# Nanobody design against ribosomal protein L30

The target is bacterial 50S ribosomal protein L30.

Target sequence: MQERVVAKAKKSKKLKITQVRSESGRQEKHRRTLRALGLRHYQHSVVQEDSPTLQGMIRKVSFMLDVQEVEE

Starting nanobody, numbered sequentially along the chain: EVQLVESGGGLVQPGGSLRLSCAASGFLFLAFDMSWVRQAPGKGLEWVATINDDGSKIYYVDSVKGRFTISRDNAKKSLYLQMNSLRAEDTAVYYCARVLGDENGNPYRDEIQHRGQGTLVTVSS

All structures and binding effects here are model predictions, and experiments might show something different.

1. Q113Y replaces a CDR3 glutamine that hydrogen-bonds to the backbone of target L65. The variant outperforms the starting design in silico and becomes the reference, the design on which further edits are made and judged. Y113 rests against target V20 and D66, probably covering them better with its ring. Elsewhere, binder L28 gains packing and a backbone hydrogen bond with target V67, binder F32 reaches target L65, and binder R98 loses its bond to the V67 backbone.

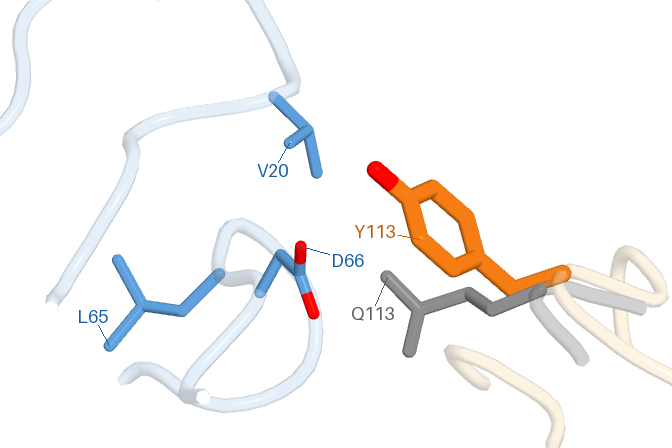
Q113Y is shown with the old side chain in gray, the new one in orange and target V20, L65 and D66 in blue. In every panel, a dashed line is a polar contact in that particular model; the text follows the consensus of the predictions, so the two can differ.

2. L28H and G101E come together. In CDR1, L28 lies against target L15, Q55, I58 and V67, while in CDR3 the G101 backbone hydrogen-bonds to target R21. The pair is predicted to be severely damaging, and no reliable bound arrangement emerges. A polar histidine may suit the largely hydrophobic patch poorly, or glutamate may restrict a loop that needs glycine, but the effects cannot be separated.

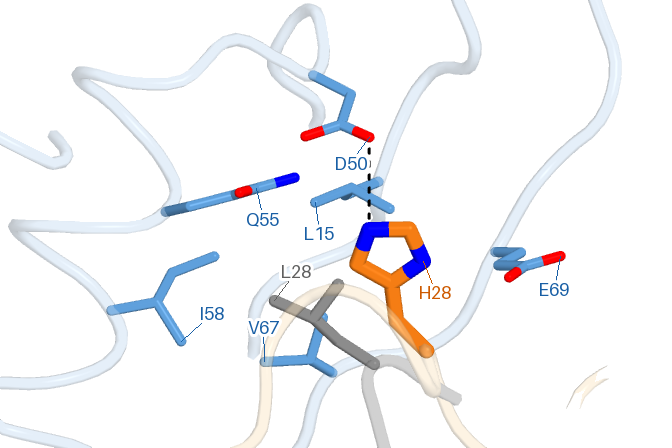
L28H is shown with target L15, D50, Q55, I58, V67 and E69.

3. D110N removes the negative charge from a CDR3 residue that has no persistent contact with the target. This variant is predicted to bind more tightly and becomes the reference. N110 forms no lasting contact either, so the contacts do not explain the gain.

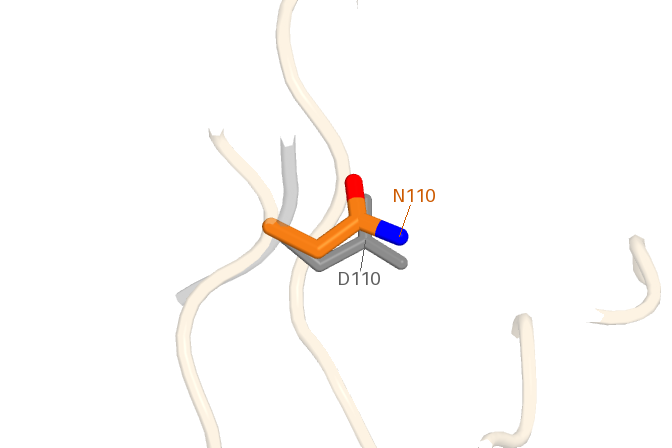
D110N is shown with no target residue near enough to draw.

4. L28S puts a small polar side chain in place of the CDR1 leucine that meets target L15, Q55, I58 and V67. It underperforms the reference by a wide margin in silico. The binder's placement becomes uncertain, plausibly because serine cannot cover the nonpolar surface that leucine buries.

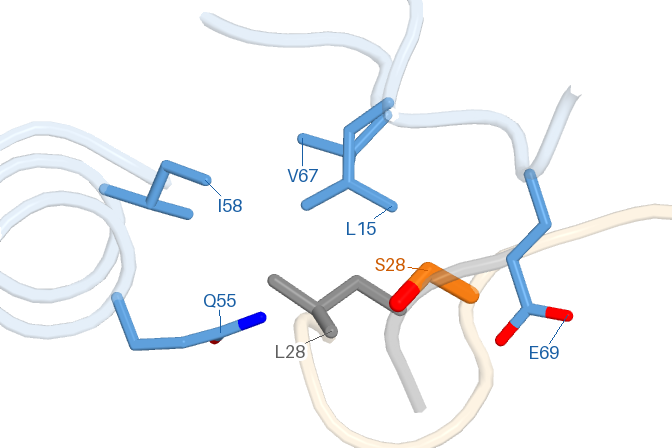
L28S is shown beside target L15, Q55, I58, V67 and E69.

5. L28V shortens the same leucine while keeping a hydrophobic side chain for the patch around target L15, I58 and V67. Predicted binding is far weaker, with no well-defined complex. Hydrophobicity alone appears insufficient: valine branches close to the backbone and probably lacks leucine's reach and shape.

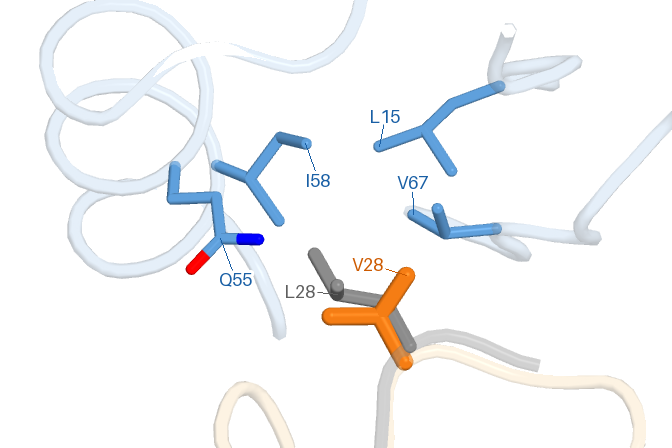
L28V is shown with target L15, Q55, I58 and V67.

6. A31E adds length and negative charge to a CDR1 residue whose backbone hydrogen-bonds to S62, on a target helix. The edit is predicted to be highly damaging, and the binder finds no dependable position. Glutamate has the same backbone groups, so the likely difficulty is fitting its larger, charged side chain so near the helix.

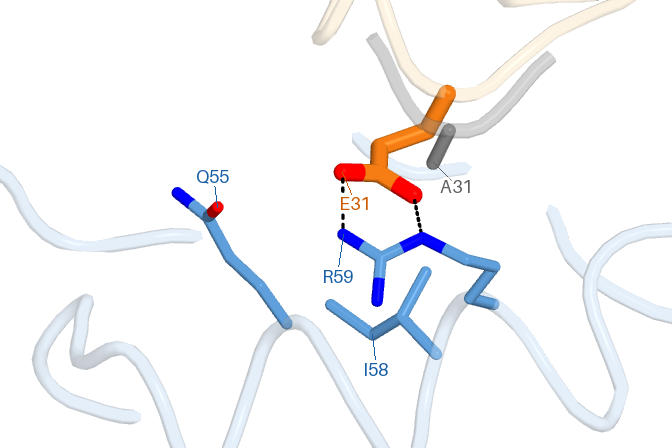
A31E is shown near target Q55, I58 and R59.

7. E103I replaces a CDR3 glutamate that forms a salt bridge with target R26, hydrogen-bonds to target H30 and touches target F63. In silico, the variant underperforms badly. Its contacts cannot be assigned with confidence, but isoleucine can make neither the salt bridge nor the side-chain hydrogen bond, which probably accounts for the loss.

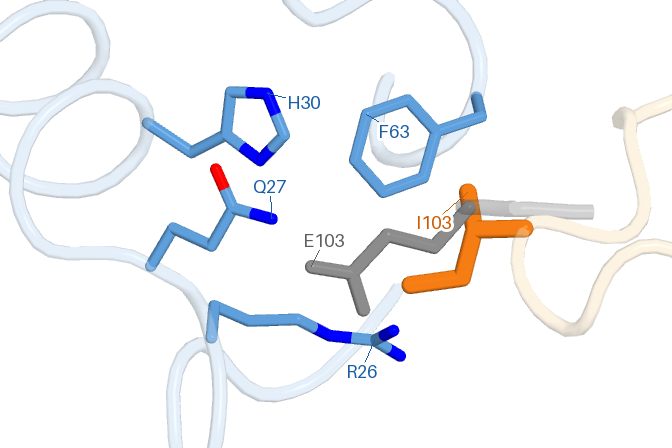
E103I is shown with target R26, Q27, H30 and F63.

8. F32E substitutes an acid for the CDR1 ring that sits against target S62, L65 and V67. This variant is predicted to bind much more weakly. The packing disappears, and E32 lies close to the negatively charged target D66. Charge repulsion likely compounds the loss of nonpolar contact.

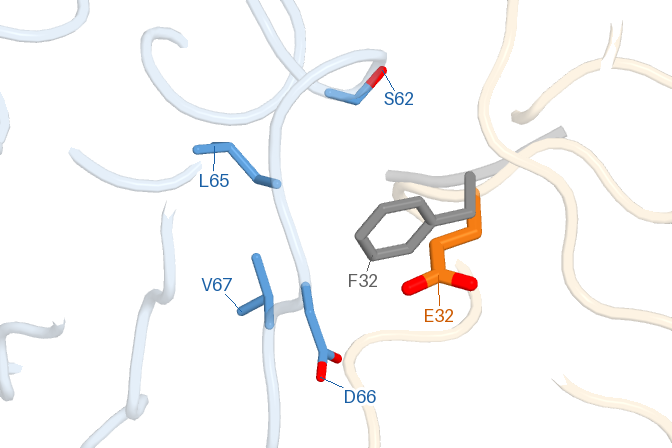
F32E is shown beside target S62, L65, D66 and V67.

9. Y113Q restores the original CDR3 glutamine where tyrosine touches target V20 and D66, this time with D110N present. The reversal underperforms in silico, so tyrosine stays. Binder Q113 and R98 regain their hydrogen bonds to the target backbone, and binder L100 meets target F63, but binder L28 loses its packing and backbone bond with target V67. The arrangement around tyrosine seems worth more than the recovered contacts.

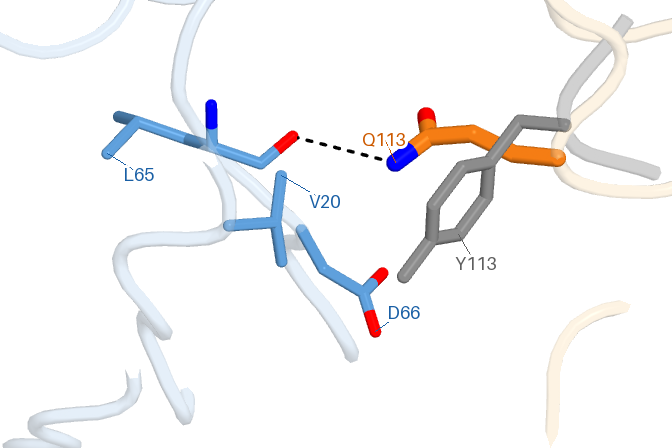
Y113Q is shown with target V20, L65 and D66.

10. D54W introduces a large aromatic side chain in CDR2, where aspartate only grazes target R59. The edit is predicted to be advantageous and joins the reference. W54 now lies against that arginine. A broad indole ring can pack well along an arginine side chain, which may be more useful than a poorly engaged opposite charge.

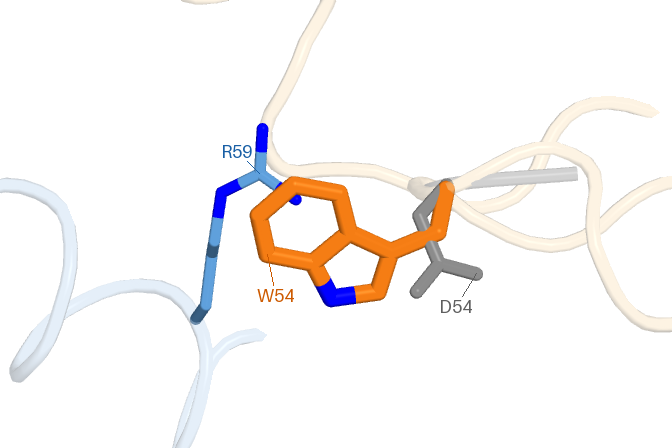
D54W is shown next to target R59.

11. N104G removes a CDR3 side chain at a position that hydrogen-bonds to target Q27. It is predicted to be tolerated, with essentially no change, and the reference keeps asparagine. G104 makes no stable target contact, suggesting that the lost bond contributes little overall.

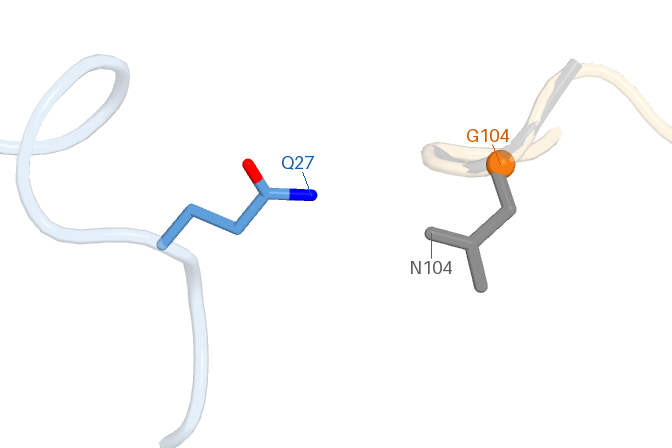
N104G is shown with target Q27.

12. G26F adds an aromatic ring to a CDR1 glycine whose backbone hydrogen-bonds to that of target E69. The variant is predicted to bind more weakly and is set aside. The backbone bond survives and the ring gains no partner, so the contacts offer no clear reason for the decline.

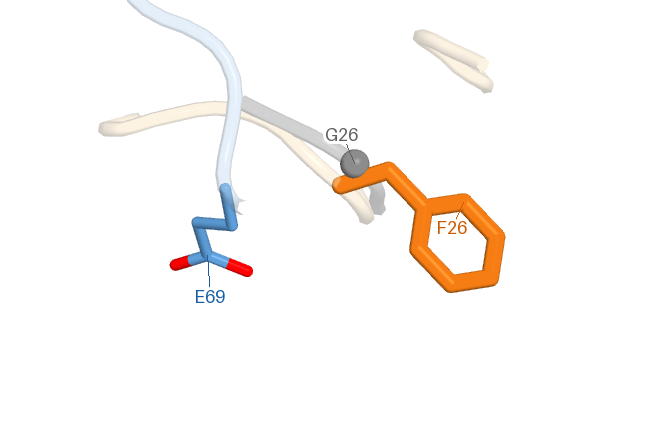
G26F is shown beside target E69.

13. F27E changes a CDR1 phenylalanine that only brushes target V67, Q68 and E69. The predicted damage is large, leaving no trustworthy binding geometry. The ring may support the shape of CDR1, or the new acid may be repelled by target E69. A residue with little direct contact is not necessarily free to change.

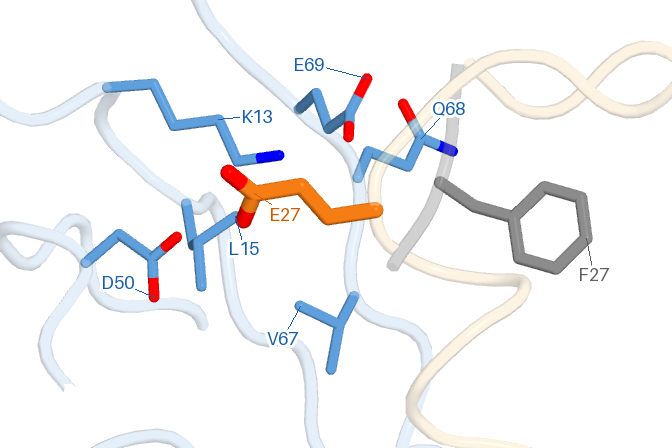
F27E is overlaid on the reference pose with target K13, L15, D50, V67, Q68 and E69.

14. R98S replaces the CDR3 arginine that forms a salt bridge with target D66. The variant greatly underperforms in silico, and its position on the target is unresolved. Serine has neither arginine's charge nor its length, so the result suggests that this pairing is an important anchor.

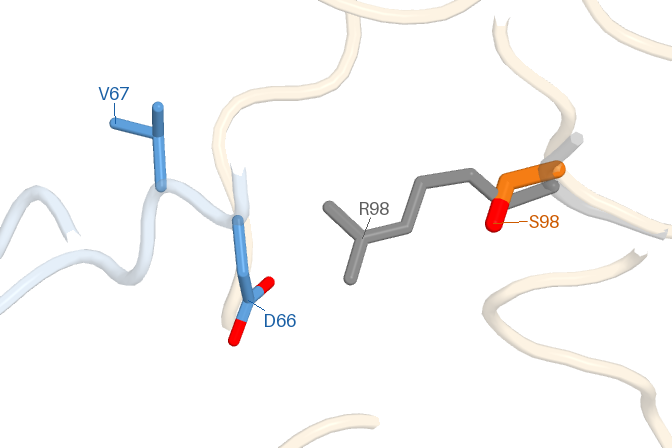
R98S is overlaid on the reference pose with target D66 and V67.

15. G26K and H114K add lysines to CDR1 and CDR3. Binder G26 shares a backbone hydrogen bond with target E69, while binder H114 has marginal contact with target D66. Together the edits are predicted to be advantageous, and both enter the reference. K26 keeps the backbone bond, and K114 has no consistent partner. Binder R98 gains packing against target D66 and a hydrogen bond to the target L65 backbone, while binder V2 leaves target Q68. Extra positive charge may complement this acidic strand, although neither edit can be credited alone.

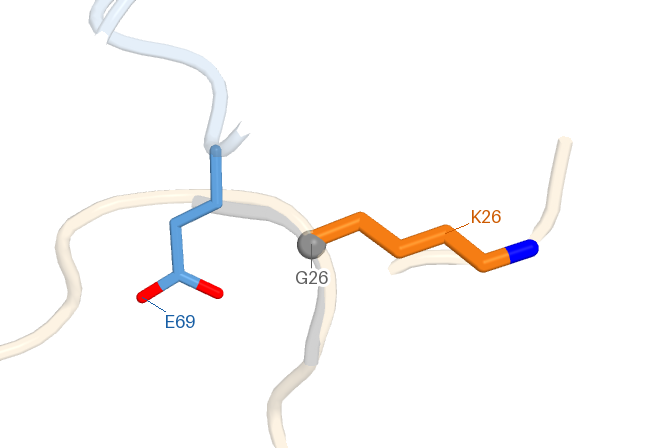
G26K is shown next to target E69.

16. E103Y replaces the CDR3 glutamate, which now has a salt bridge to target R26, hydrogen bonds to target H30 and the Q27 backbone, and contact with target F63. Predicted binding is weaker, so the reference stands. Y103 still touches target H30 and F63 and hydrogen-bonds to target K29, but the salt bridge is gone. Binder R98 also loses its newly gained contacts, and binder N104 its bond to target Q27. Taken with E103I, this suggests that packing cannot replace glutamate's polar network.

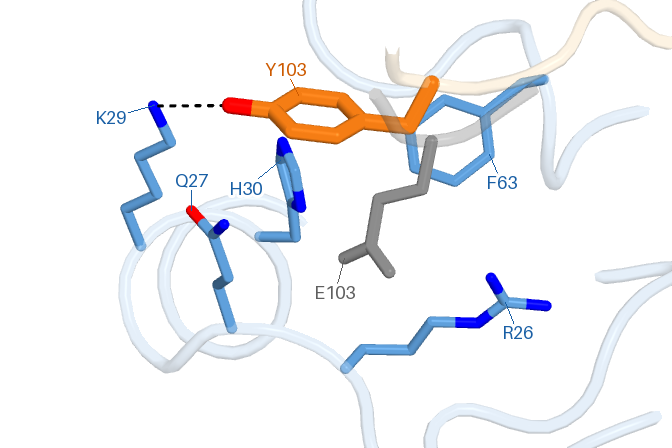
E103Y is shown with target R26, Q27, K29, H30 and F63.

The best design overall is variant 15, which carries G26K, D54W, D110N, Q113Y and H114K. It far outperforms the starting nanobody in silico, and its interface is predicted with confidence.

Final sequence: EVQLVESGGGLVQPGGSLRLSCAASKFLFLAFDMSWVRQAPGKGLEWVATINDWGSKIYYVDSVKGRFTISRDNAKKSLYLQMNSLRAEDTAVYYCARVLGDENGNPYRNEIYKRGQGTLVTVSS

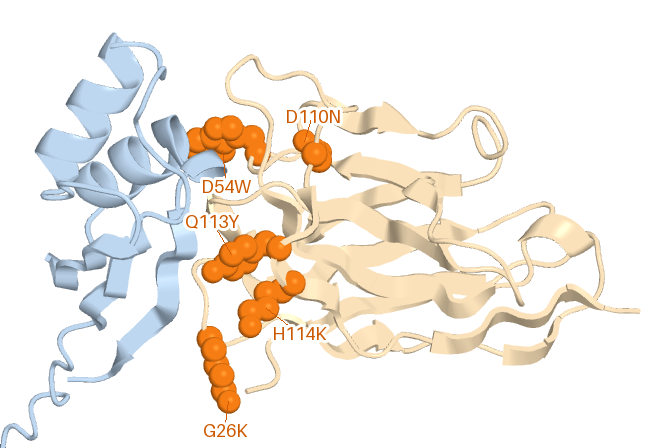
The whole final complex is shown with the target in pale blue, the binder in pale orange and the side chains that differ from the start as orange spheres.

Against this target, the predictions favor well-fitted hydrophobic side chains in CDR1 and specific charge pairs in CDR3. In CDR1, that means leucine at 28 against target L15, I58 and V67, and phenylalanine at 32 against target S62, L65 and V67, with a small residue at 31 and phenylalanine kept at 27. In CDR3, it means arginine at 98 for target D66 and glutamate at 103 for target R26, Q27 and H30.

Around these anchors, the predictions favor aromatic rings, with binder Y113 on target V20 and D66 and binder W54 on target R59. They also prefer asparagine at binder position 110, for unclear reasons, and lysines at 26 and 114, tested only as a pair. Binder D53, K77 and E111 form modelled salt bridges with target R59, E69 and R21 respectively, but no variant tests their importance.

The edits to avoid, by these predictions, are those that shorten binder L28 or make it polar, put an acid at 27, 31 or 32, place phenylalanine at 26, or remove the charge at 98 or 103.